Designing a minibinder against a DUF3347 domain-containing protein

The binder covers a surface of the DUF3347 domain-containing protein made mostly of loops. These present methionine, proline and tyrosine side chains among polar groups, beside a stretch of helix that carries both positive and negative charges.

Target sequence: MKKIFLAVVLIAAAWINPSFAQSSQTPSLLTAYYDIKNALVNSDAATAALKATEFSKALTGIDTKSMTPSERTVFTGLQEKLALDAEHISDTKDIAHQRDHFADFSTNIFKLAKAVKLSSGSIYYDYCPMKKSYWLSDKAEIKNPYYGKQMLTCGAVKETLN

Starting binder, a helical minibinder of 87 residues: DLEAFLKLLDSMKDPEKYKKAIKRLYQKYKAKGLADELAKKQIKDARAYAREIAKEHGYSKEWEEQQVEQFAKSFLETLEEVKKELQ

All structures and effects on binding here are a prediction model's plausible guesses, and none is a measurement. Each variant is made from the baseline, the best design so far, and compared with it. Changes carry forward only when a variant becomes the baseline.

The binder's Gln67, in its fourth helix, rests against the target's Met130. What does Q67K do to recognition of the target? Predicted recognition suffers badly. No reliable binding arrangement emerges, perhaps because a positive charge is poorly accommodated beside the methionine.

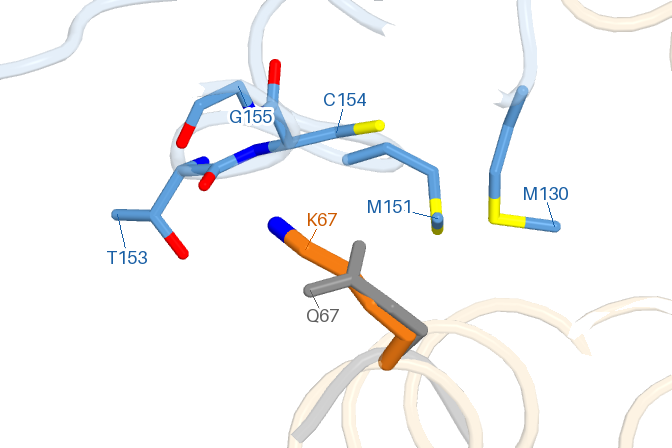
Q67K laid onto the earlier pose, with the old side chain gray, the new one orange, and target residues including Met130 and Thr153 blue. Dashes in these pictures mark polar contacts in a single prediction; some don't hold up in repeat predictions, and the text doesn't count them.

The binder's loop residue Asp14 touches target Ile95 and lies near the like charge of target Asp94. Would D14W make a stronger or a weaker candidate? Much weaker, the prediction suggests. The binder cannot be placed with confidence, so the bulky ring may cost more than removing the repulsion gains.

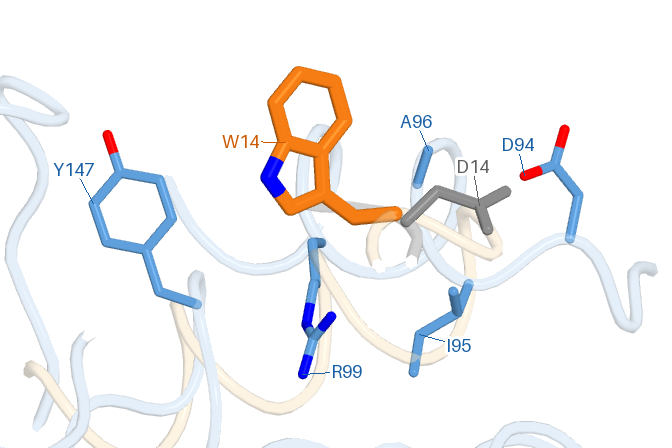
D14W laid onto the earlier pose, near target Asp94, Ile95 and Ala96.

How would you describe the impact of Q67R, replacing the glutamine beside target Met130? Strongly negative, most likely, in the model. As with lysine, the complex is uncertain, suggesting that long, positive side chains do not fit here.

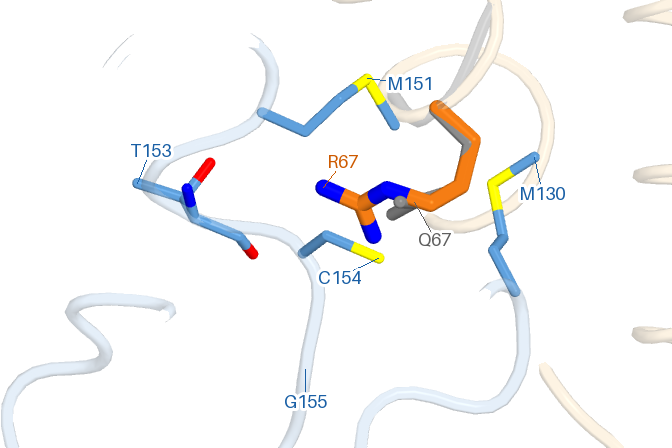
Q67R laid onto the earlier pose, near target Met130, Met151 and Thr153.

The binder's loop residue Lys13 touches target Ala96, makes a backbone hydrogen bond to Arg99 and forms a salt bridge with Asp100. Binder Tyr49, in the third helix, meets target Met130. True or false: K13F with Y49F strengthens binding? False; predicted binding gets far weaker. No dependable pose remains, and the lost charge cannot be separated from the lost hydroxyl in this variant.

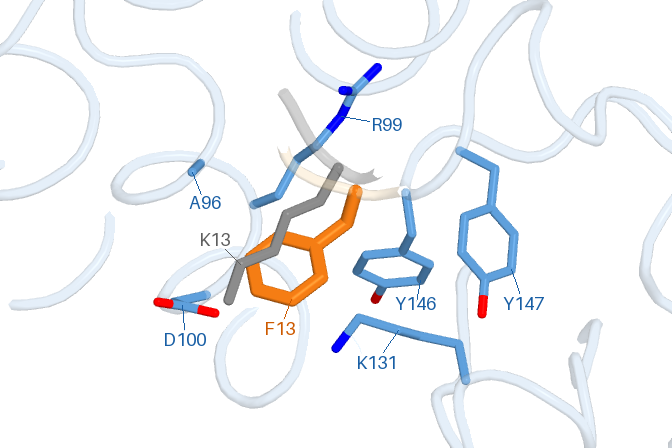
K13F near target Ala96, Arg99 and Asp100.

The binder's Lys17, in the second helix, only grazes target Asp94 and Ala96. Could you explain how K17L, paired with the same K13F change, affects recognition? Modelled recognition looks essentially the same. Binder Phe13 keeps the contacts with target Ala96 and Arg99 but loses the salt bridge, while binder Leu17 makes no lasting contact. That bridge seems dispensable, which casts suspicion on Y49F in the previous pair without isolating it.

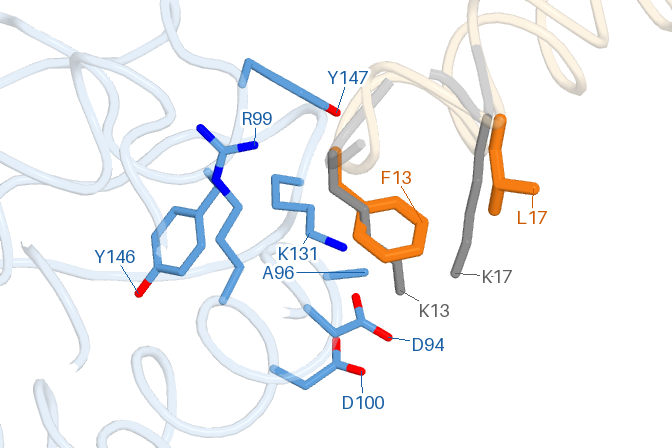
K13F and K17L near target Asp94, Ala96, Arg99 and Asp100.

Would D14Y, replacing the aspartate next to target Asp94 and Ile95, give a stronger or a weaker candidate? Far weaker, by prediction. The binder finds no convincing placement, and a large aromatic ring again seems ill suited to this loop.

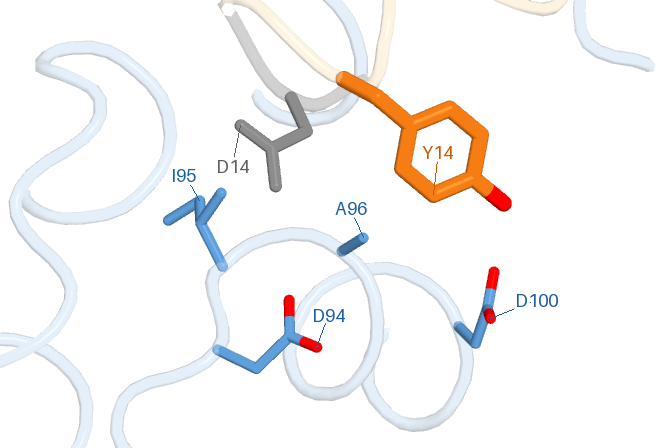
D14Y near target Asp94, Ile95 and Ala96.

The binder's Leu9, in the first helix, lies against target Met130 and Tyr147. What is the impact of L9I on binding? Positive, the model suggests, and this variant becomes the baseline. Ile9 keeps only the Met130 contact, while binder Lys13 now reaches target Lys131 and Tyr147. The different branching may shift the neighboring loop helpfully, though other contacts are lost and the reason is unclear.

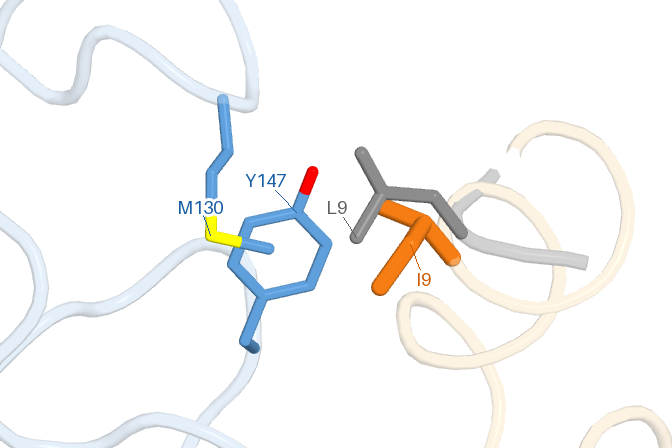
L9I beside target Met130 and Tyr147.

True or false: D14V, removing the aspartate that touches target Ile95, strengthens binding? False; binding is expected to weaken sharply. The complex is no longer predicted reliably. Valine is small, so lost polarity may matter more here than added bulk.

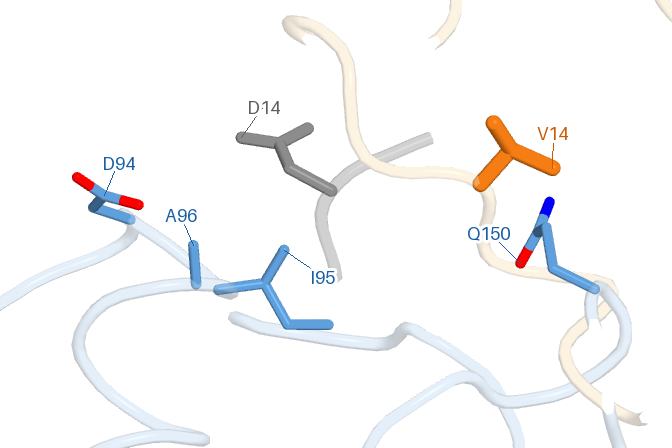
D14V laid onto the earlier pose, near target Asp94, Ile95 and Ala96.

The binder's Met12, in the first helix, nestles against target Tyr147, Gln150 and Met151. How does M12V affect recognition? Computed recognition suffers greatly. Val12 keeps the first two contacts but loses Met151. Its branching close to the backbone may sit awkwardly at this point in the helix.

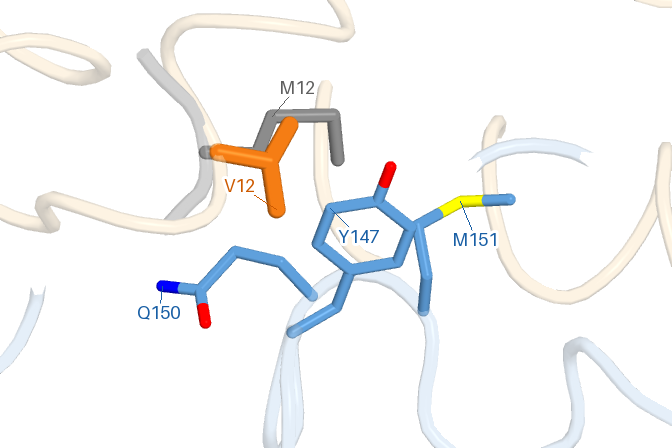
M12V beside target Tyr147, Gln150 and Met151.

Is D14H, at the aspartate beside target Asp94 and Ile95, a stronger or a weaker candidate? Neither; it seems equivalent in the model, and the baseline keeps Asp14. The histidine touches target Ile95 and Ala96, suggesting that a polar side chain can serve here without a negative charge.

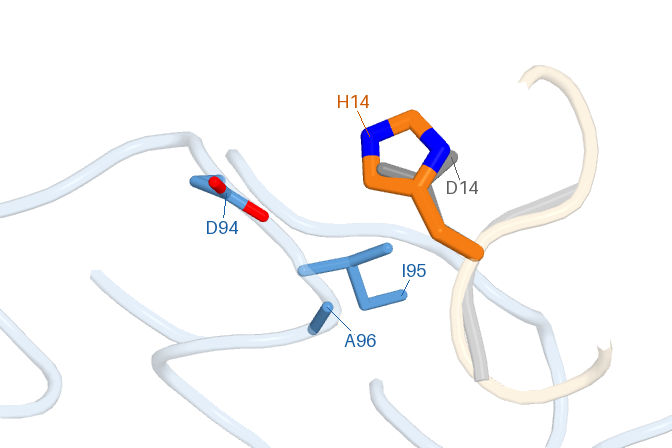
D14H beside target Asp94, Ile95 and Ala96.

The binder's His57, in the third helix, leans on target Pro129. How would you describe the impact of H57W? Negative, according to the prediction. Trp57 contacts target Tyr127 and Lys158 instead, so the larger ring may not fit the spot beside the proline.

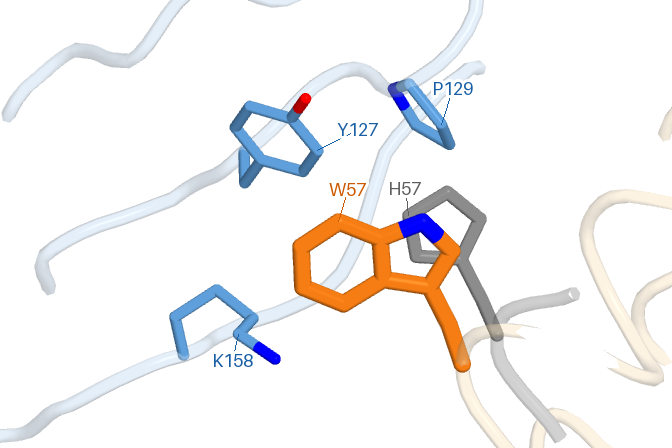
H57W with target Tyr127, Pro129 and Lys158.

True or false: M12A, trimming the methionine that meets target Tyr147, Gln150 and Met151, strengthens binding? True, predicted binding improves, and M12A joins L9I in the baseline. Ala12 keeps the same partners as valine did, but binder Ile9 gains target Tyr147 and Met151, and binder Pro15 reaches target Gln150. Small, helix-favoring alanine may let its neighbors settle closer in a way valine does not.

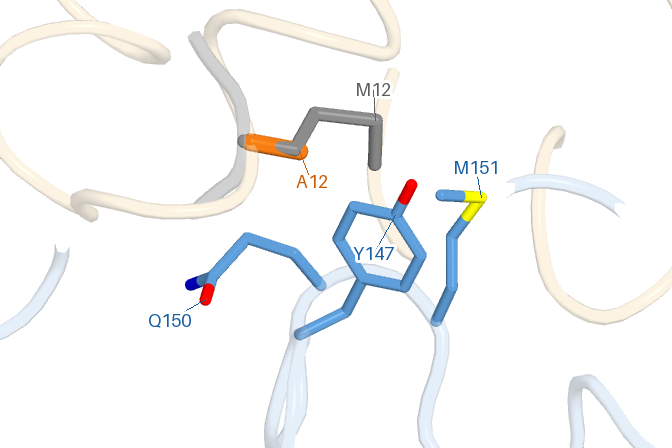
M12A beside target Tyr147, Gln150 and Met151.

Binder Ile9 now touches target Met130, Tyr147 and Met151, and binder Pro15, opening the second helix, touches target Gln150. What happens to recognition with I9D and P15N? It is predicted to suffer severely. No trustworthy pose appears. A charge in a hydrophobic patch could be responsible, as could the loss of proline's rigidity.

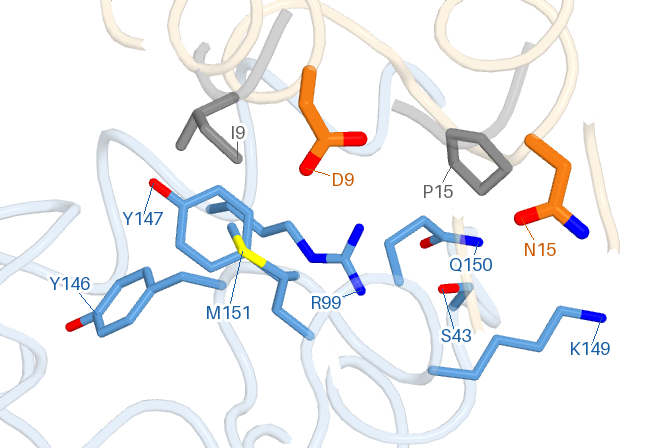
I9D and P15N laid onto the earlier pose, near target Tyr147, Gln150 and Met151.

Would I9L, restoring leucine where isoleucine meets that same hydrophobic patch, be stronger or weaker? Weaker, it seems from the model. Leu9 keeps target Met130 and Tyr147 but misses Met151, and binder Pro15 loses target Gln150. Isoleucine's shape appears to fit better with either methionine or alanine at binder position 12.

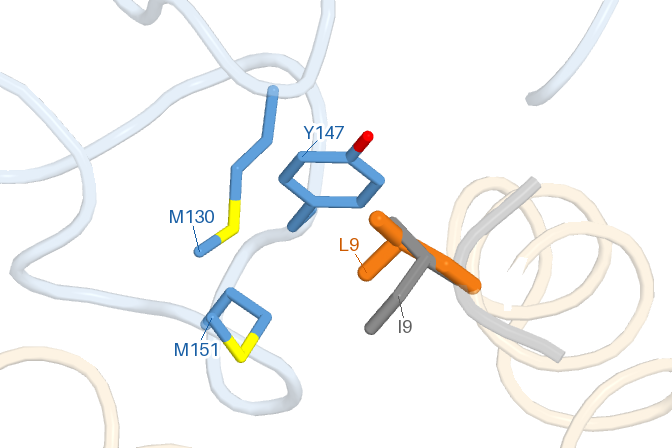
I9L beside target Met130, Tyr147 and Met151.

What impact does D14L have, replacing the aspartate against target Ile95? A very negative one, by prediction. The binder's placement becomes uncertain, consistent with this loop position disfavoring hydrophobic side chains.

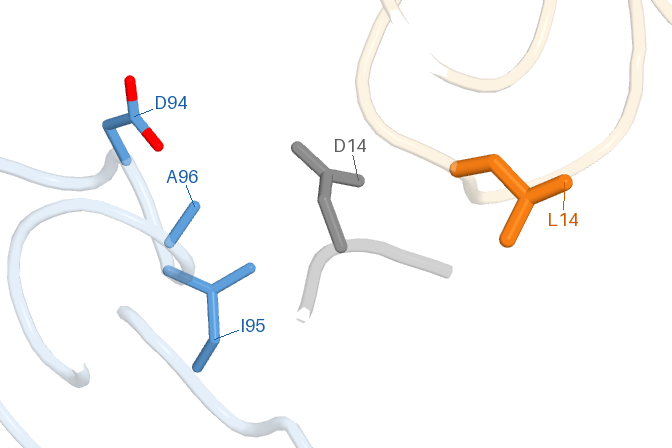
D14L laid onto the earlier pose, near target Asp94, Ile95 and Ala96.

Binder Lys13 now touches target Lys131 and Tyr147 while bonding to Arg99 and Asp100. Binder Gln66, in the fourth helix, just brushes target Thr153. True or false: K13D with Q66K strengthens binding? True, modelled binding improves, and both changes enter the baseline. Asp13 forms a salt bridge with target Lys131, despite lying near the like charge of Asp100. Lys66 rests on target Thr153, to which binder Gln67 gains a hydrogen bond. Either change could supply the benefit.

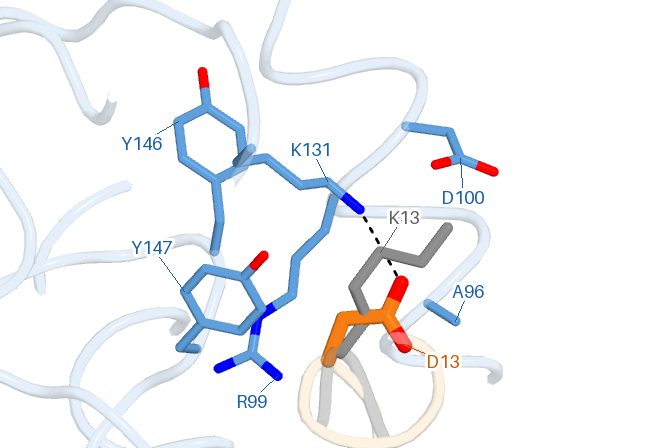
K13D with target Arg99, Asp100, Lys131 and Tyr147.

The binder's Gln70, in the fourth helix, hydrogen bonds to the backbone of target Lys149 and touches Met151 and Leu152. Could you explain the effect of Q70L on recognition? Predicted recognition suffers greatly. The model settles on no clear complex, plausibly because leucine cannot replace that hydrogen bond.

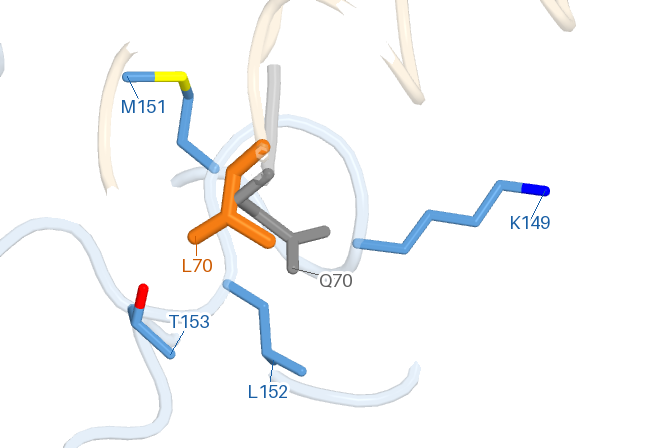
Q70L near target Lys149, Met151 and Leu152.

Binder Tyr18, in the second helix, lies against target Gln150, and binder Lys66 against target Thr153. Would Y18L with K66S be a stronger or a weaker candidate? Much weaker, as computed. Leu18 still touches Gln150 and Ser66 hydrogen bonds to Thr153, but binder Ala12 loses the former and binder Gln67 the latter. Those indirect losses may explain the drop, though neither change is tested alone.

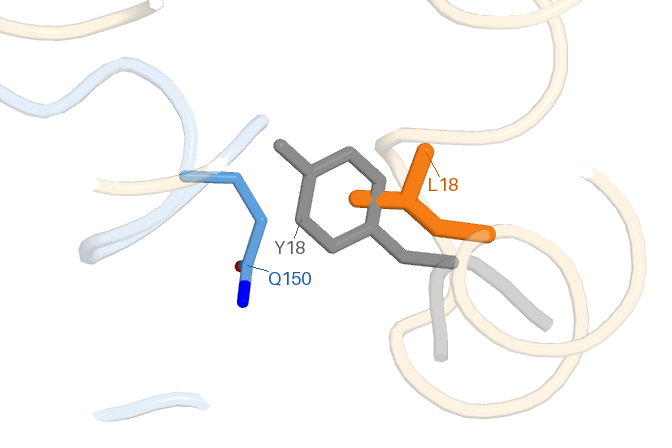
Y18L beside target Gln150.

The best design overall carries L9I, M12A, K13D and Q66K. It has a confidently modelled interface and is predicted to bind far better than the starting design.

Final sequence: DLEAFLKLIDSADDPEKYKKAIKRLYQKYKAKGLADELAKKQIKDARAYAREIAKEHGYSKEWEEKQVEQFAKSFLETLEEVKKELQ

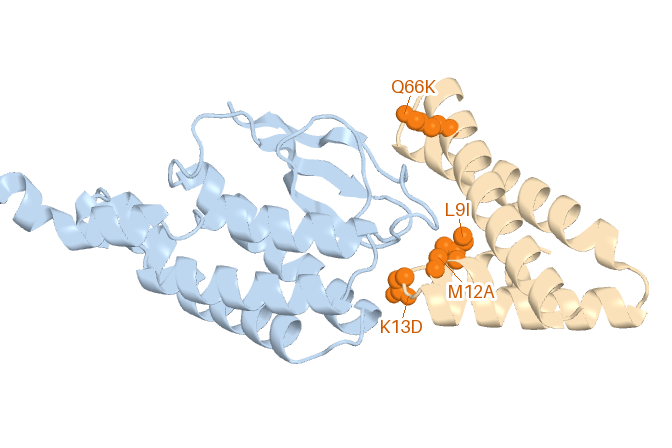
The whole final complex, with the target pale blue, the binder pale orange and the side chains changed from the start as orange spheres.

What does this target want from a binder? Against the target's Tyr147, Gln150 and Met151, the predictions favor isoleucine over leucine at binder position 9, and alanine over methionine or valine at 12. They favor binder Asp13 and Lys66 as a pair, facing target Lys131 and Thr153. They also favor keeping binder Gln67 and Gln70, whose neutral amides can hydrogen bond to the target's loop backbone, and a polar residue, aspartate or histidine, at 14.

Binder His57 is better kept against target Pro129 than enlarged to tryptophan. Binder Tyr18 and Tyr49, which cover target Gln150 and Met130, seem worth keeping too, though that evidence comes only from paired changes. Above all, the predictions argue against largely hydrophobic side chains at binder position 14, valine at 12, positive charge at 67 and leucine at 70.